# Editing a nanobody against a bacterial DUF2442 domain-containing protein

Target, the DUF2442 domain-containing protein: MNPRVVTVIPHENYSLHILFDNNEWRVFDVKPYLERGIFKQLKNQDLFNTVVVNDGTVLWQNEADFCPDTLYELSIVLNELSEQNKR

Starting nanobody, numbered sequentially rather than by an antibody scheme: QVQLVETGGGLVQPGGSLRLSCAASGFDLSDNVSGWARQVPGKGLEWVSYILNEDLIFYQDSVKGRFTISRDNAKSTVYLQMNSLKPEDTAVYYCATISVKYGKGAGLASWGQGTQVTVSS

Here is the predicted structure of the unmutated complex.
Amino acid sequence: MNPRVVTVIPHENYSLHILFDNNEWRVFDVKPYLERGIFKQLKNQDLFNTVVVNDGTVLWQNEADFCPDTLYELSIVLNELSEQNKR
Amino acid sequence: QVQLVETGGGLVQPGGSLRLSCAASGFDLSDNVSGWARQVPGKGLEWVSYILNEDLIFYQDSVKGRFTISRDNAKSTVYLQMNSLKPEDTAVYYCATISVKYGKGAGLASWGQGTQVTVSS
């Protein structure tokens, strides 16, 4: 069973930074879906920013959601380390 | 109760530097995403940088190499060192935290009141 969503942070480029319950931060790109059905409404940034964690996945105020397996399997690990991260 | 207080804003010339500080109370910084967003005049709120965990940091592309975020857990303080400032960095800068624990409050952001940064000749 794939990990489930703990925290989601929307970005203005229609990406989601997601913490999964295996302690991985990942990036999921919503842009490929913005021409499909109710996801078209998410082009509105105010609506896009309504995303919340719901039952191990994400949910927008217009009731758009993703299968949690889709979120994990199609996201990429956020491994970016700052050059200033050395201490 | 979570409280966030920003300091360190001001007026600087292009190429100058500022260091923002955000003093946090009412929670453990290590259990939260901590960072900075900004409200640029005429634009919406955008994330600048945040610390996701001890070794993972996000920077917006426009600030990479110029801004450095850091956190001192003993002082419950988050810093943003801003170097090589440009006029387009002019904004109100807000400190923010987001809980990463399960349960009530997961994913909810807490915000400071903001500090003005103005970069002008």

All structures and changes in binding were computed, not measured.

## Step 1: Positions 55 and 56

The binder's CDR2 loop took two edits, D to E at position 55 and L to V at position 56, and came out behind the starting design in the prediction. D55 had only grazed target L81, whereas L56 had rested against target W25, L78, N79 and E80. The variant could not be placed reliably. Valine's shorter reach was a plausible cause, though neither edit was tested alone. The starting design remained the current lead.

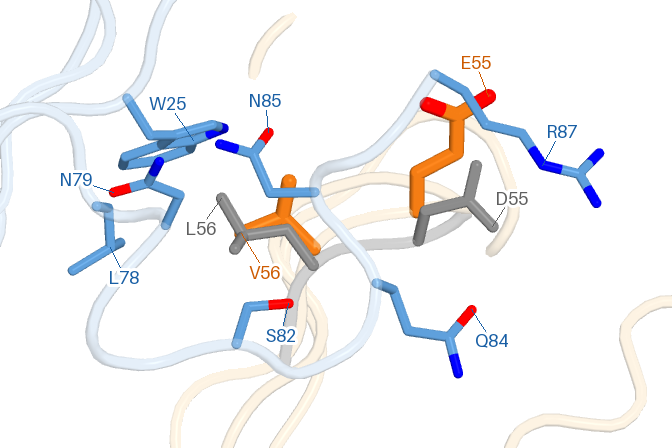
L to V at position 56 and D to E at position 55, with old side chains gray, new ones orange, and target residues including W25, L78 and N79 blue. Each close-up shows one of several predicted models, with close polar atoms joined by dashes; the text goes by what most predictions agree on, which may be fewer bonds.

## Step 2: Positions 33 and 57

With V to T at position 33 and I to Y at position 57, predicted affinity was about the same. Binder V33 had packed against target W25, which the more polar threonine only brushed. Position 57 traded a marginal contact with target E80 for one with L81, and binder V100 lost its packing on target L19. Neither edit was kept.

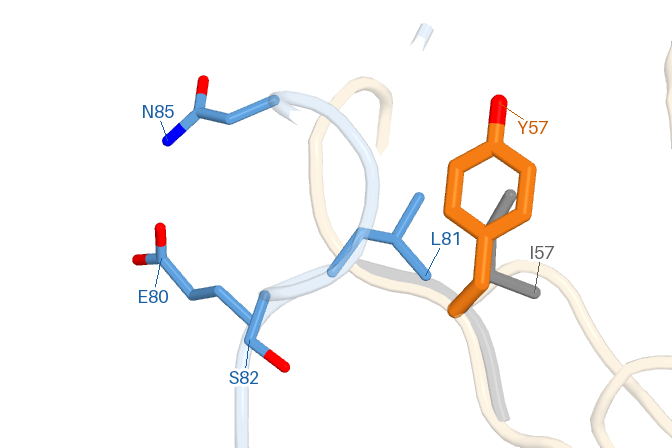
I to Y at position 57, near target E80, L81 and S82.

## Step 3: Positions 50 and 99

Y to R at position 50 and S to V at position 99 left predicted affinity far lower. Binder Y50 had lain against target I9 and H11 and hydrogen-bonded to H11 and H17, while binder S99 had a backbone hydrogen bond to target T7. No dependable pose emerged, and the pair was dropped. Flexible, charged arginine may have been a poor substitute for a flat ring, although valine could also have contributed.

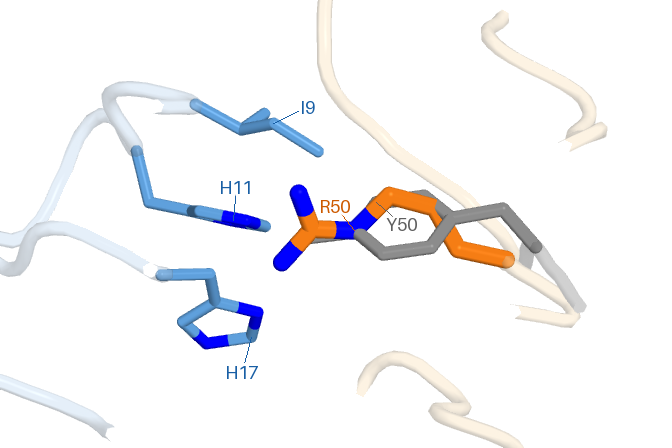
Y to R at position 50, overlaid on the earlier pose beside target I9, H11 and H17.

## Step 4: Positions 58 and 100

The variant with F to V at position 58 and V to I at position 100 came out behind in the prediction and was set aside. Binder F58 had covered target H11 and H17, and binder V100 had met target L19 and W25. The new pose was uncertain. Removing a ring from the histidines or crowding position 100 could each have been responsible.

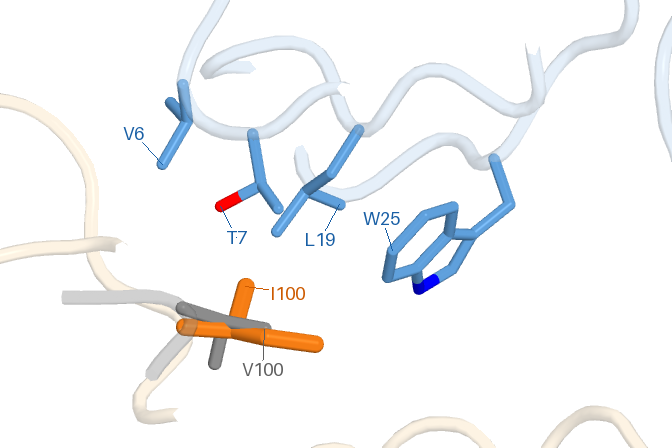
V to I at position 100, overlaid on the earlier pose near target T7, L19 and W25.

## Step 5: Position 52

A single edit, L to K at position 52, lowered predicted affinity. Leucine had sat against target W25 and L78, and with lysine there was no trustworthy pose. This hydrophobic patch probably offered little to repay the cost of partly burying a charge. The current lead kept L52.

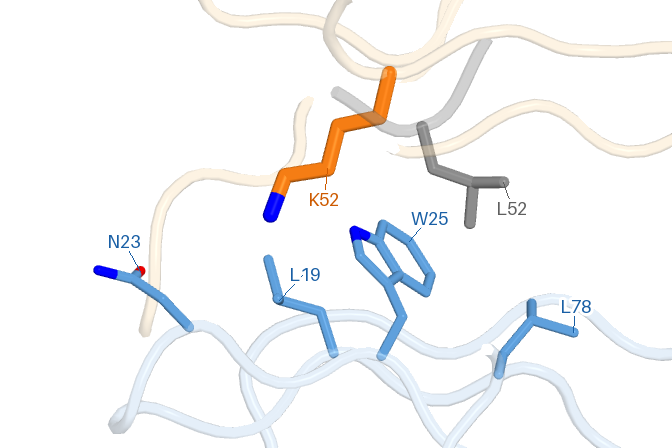
L to K at position 52, overlaid on the earlier pose by target L19, W25 and L78.

## Step 6: Position 102

After Y to F at position 102, the design was roughly level with the current lead in the prediction. This CDR3 tyrosine had made no consistent contact, while phenylalanine lay against target V6 and D21 in a shifted pose. The added contacts brought no evident gain, and the edit was not retained.

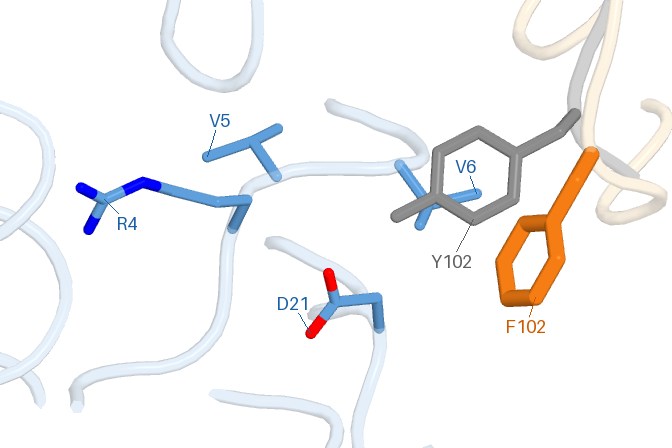
Y to F at position 102, with target V6 and D21.

## Step 7: Positions 50 and 54

Predicted affinity was far lower with Y to F at position 50 and E to I at position 54, so both were discarded. The variant had no convincing placement. Binder E54 had lacked a steady partner, whereas phenylalanine removed the hydroxyl that Y50 could offer to target H11 and H17. Lost hydrogen bonding was the likelier explanation, consistent with step 3, but neither step isolated position 50.

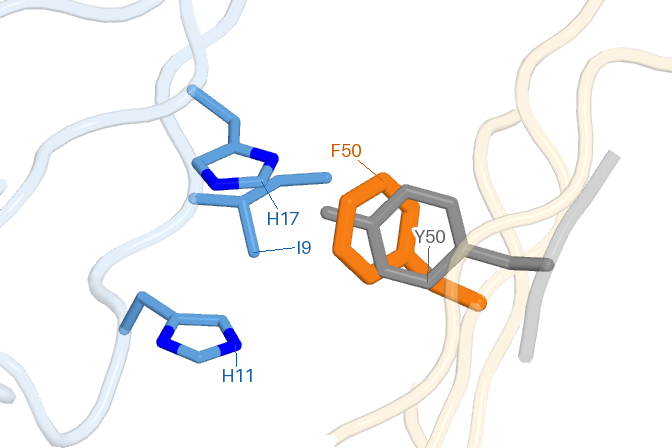
Y to F at position 50, beside target I9, H11 and H17.

## Step 8: Positions 102 and 107

Y to S at position 102 and G to Q at position 107 came out ahead in the prediction. Position 102 made no stable contact before or after. Binder G107 had made none either, but in a shifted pose glutamine packed against target T7 and hydrogen-bonded to the backbone of target V8. Its long, amide-tipped side chain plausibly helped by spanning a gap that glycine could not. Both edits entered the current lead.

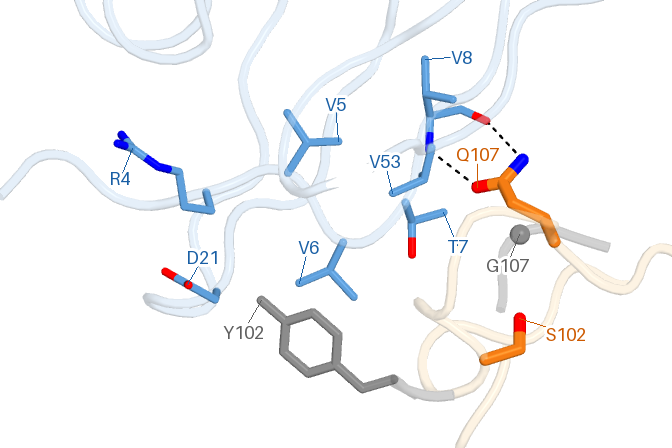
G to Q at position 107 and Y to S at position 102, near target V6, T7 and V8.

## Step 9: Positions 53 and 59

Next came N to T at position 53 and Y to N at position 59, and predicted affinity was higher. Position 53 still only skimmed target W25. Binder Y59 had lacked a regular partner, whereas N59 hydrogen-bonded to target E80, a pairing of amide and carboxylate that may explain the gain. Elsewhere, binder Y50 gained packing on target H17, and binder Q107 lost its packing on target T7. Both edits were carried forward.

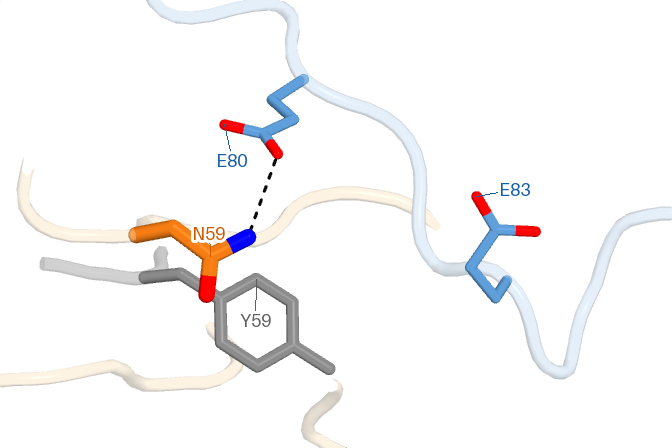
Y to N at position 59, with target E80 and E83.

## Step 10: Positions 55 and 58

Combining D to N at position 55 with F to W at position 58 put the design ahead in the prediction. Binder N55 kept a backbone-to-backbone hydrogen bond with target S82 but lost aspartate's bond to target N85. Tryptophan still covered target H11 and H17 and also reached target L78, which binder L52 gave up. The broader ring may have suited this surface better. This variant became the current lead.

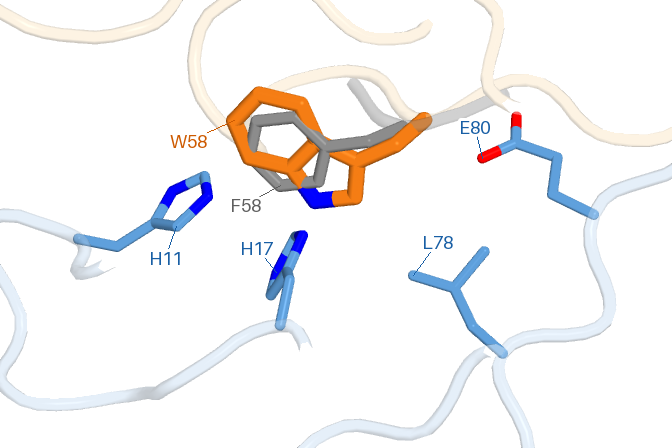
F to W at position 58, among target H11, H17 and L78.

## Step 11: Positions 52 and 100

L to W at position 52 and V to L at position 100 fell far behind in the prediction and were not kept. Binder W52 met target W25, as leucine had. Binder V100 had packed against target L19 and W25 and made a backbone hydrogen bond to T7, but L100 only grazed target V6, T7 and L19. Binder L56 also lost target L78. The larger side chains may have disturbed a close fit.

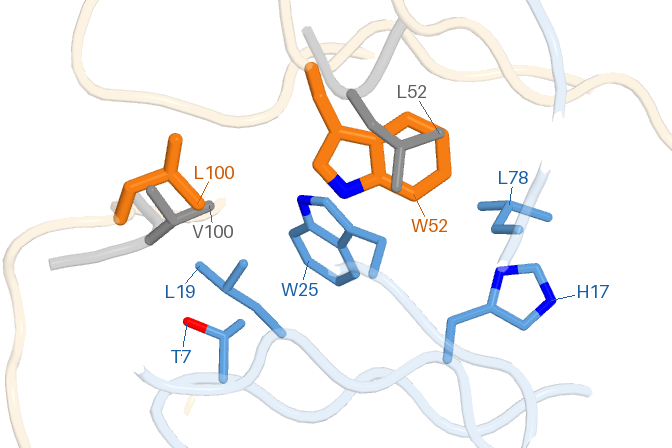
V to L at position 100 and L to W at position 52, around target T7, L19 and W25.

## Step 12: Position 55

On its own, N to V at position 55 gave higher predicted affinity and joined the current lead. Valine preserved the main-chain bond with target S82 and added packing against target N85. Binder I57 gained packing on target E80, as did binder Q107 on target T50, while binder W58 lost target L78. Beta-branched residues favor extended backbones, so valine may have steadied the pairing between the chains.

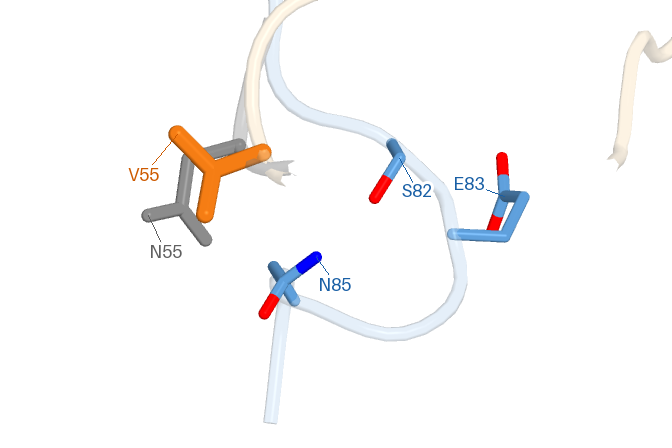
N to V at position 55, near target S82, E83 and N85.

## Step 13: Positions 57 and 105

With I to K at position 57 and G to W at position 105, predicted affinity was much lower. Binder I57 had packed along target E80, L81 and S82; lysine retained only the main-chain bond with E80. Binder G105 had brushed target V8, and tryptophan found no lasting contact. The pose moved, and binder V55 lost its hold on target S82 and N85. New packing by binder L56 and W58 apparently did not compensate, and the current lead stood.

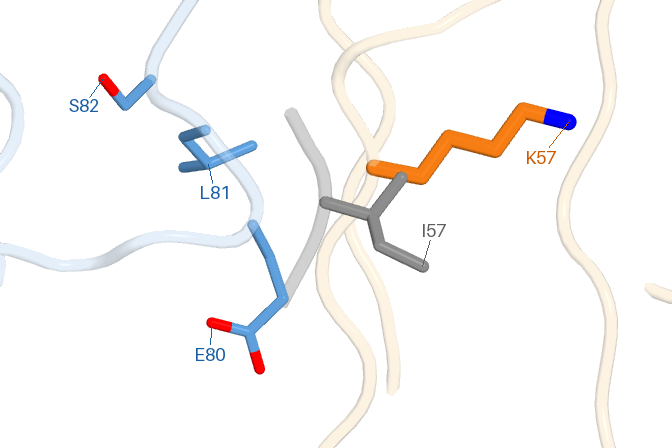
I to K at position 57, alongside target E80, L81 and S82.

## Step 14: Positions 58 and 59

W to V at position 58 and N to Y at position 59 came out far behind in the prediction, and neither was adopted. The edits removed the ring over target H11 and H17 and the amide bonded to target E80, leaving no reliable pose. Earlier designs had docked with binder Y59, while both V58 variants lacked a clear placement, suggesting that position 58 needed its ring.

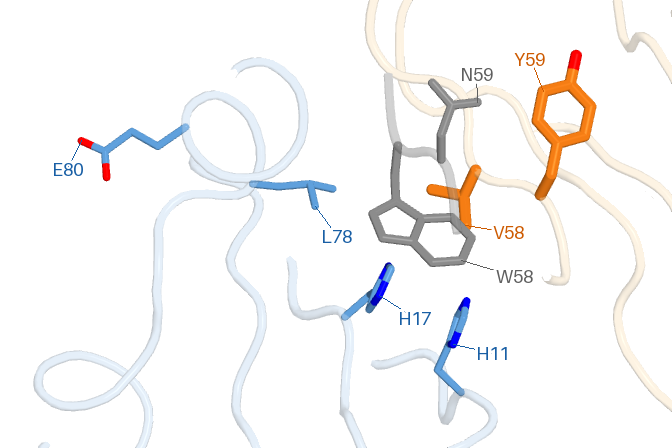
W to V at position 58 and N to Y at position 59, with target H11, H17 and E80.

## Step 15: Positions 57 and 99

Predicted affinity was lower after I to S at position 57 and S to A at position 99. Binder S57 made a backbone hydrogen bond to target S82 but lacked isoleucine's packing and its bond with target E80. Position 99 lost a faint contact with target T7. In the altered pose, binder V55 again lost target S82 and N85. As in step 13, removing isoleucine may have loosened the neighboring stretch. The edits were dropped.

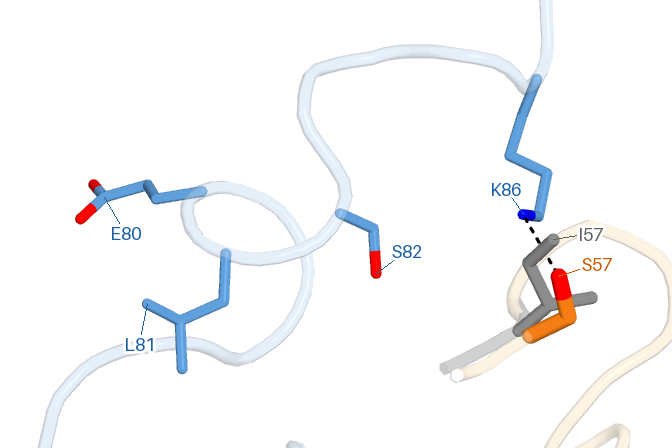
I to S at position 57, by target E80, L81 and S82.

## Step 16: Positions 52 and 59

L to N at position 52 and N to I at position 59 finished far behind the current lead in the prediction. Neither new residue held a steady contact, so their predecessors' packing on target W25 and hydrogen bond to target E80 disappeared. The pose shifted, creating contacts elsewhere but separating binder V55 from target S82 and N85. Each edit seemed to mismatch its partner's polarity, and neither was kept.

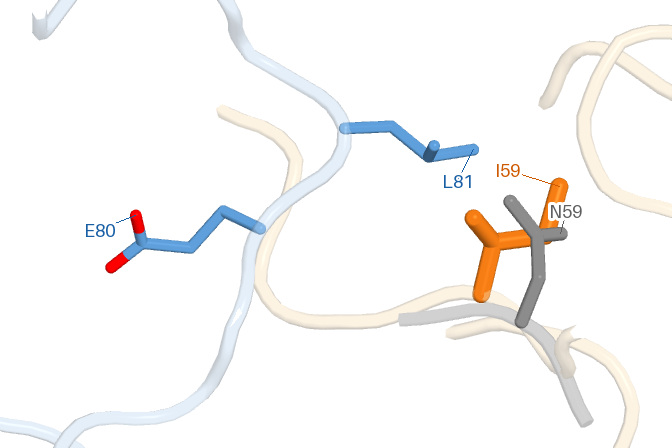
N to I at position 59, near target E80 and L81.

## What the target wants from a binder

The best design came from step 12, with predicted affinity far higher than at the start and a confidently modelled interface. It carried T53, V55, W58, N59, S102 and Q107.

Final sequence: QVQLVETGGGLVQPGGSLRLSCAASGFDLSDNVSGWARQVPGKGLEWVSYILTEVLIWNQDSVKGRFTISRDNAKSTVYLQMNSLKPEDTAVYYCATISVKSGKGAQLASWGQGTQVTVSS

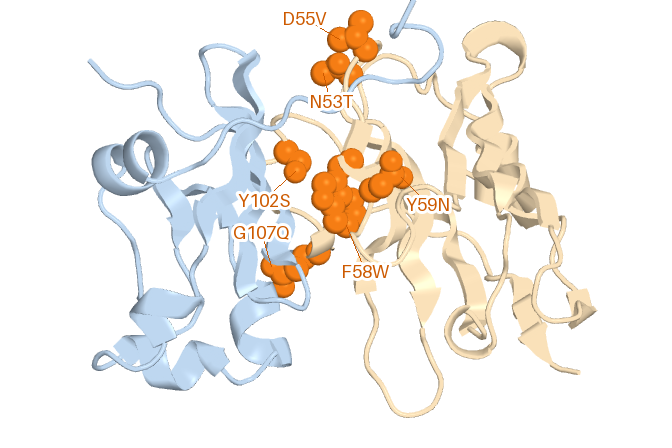
The final complex, with the target pale blue, the binder pale orange and side chains that differ from the start as orange spheres.

The predictions favored aromatic binder residues over target I9, H11 and H17: the unedited W47, a hydrogen-bonding tyrosine at 50 and a broad ring at 58. Around target W25, they favored keeping the binder's leucines at 52 and 56 and valine at 100.

Along target E80 to N85, they preferred beta-branched hydrophobic residues at binder positions 55 and 57, combining backbone pairing with packing, and a small hydrogen-bond donor at 59. Binder Q107 added reach, ending against target T50.

They disfavored charge at binder position 52 and variants that replaced Y50 or L56, shrank position 58, enlarged 52 or 100, or put lysine or serine at 57. Most edits came in pairs, so the clearest individual preferences were valine over asparagine at 55 and leucine over lysine at 52.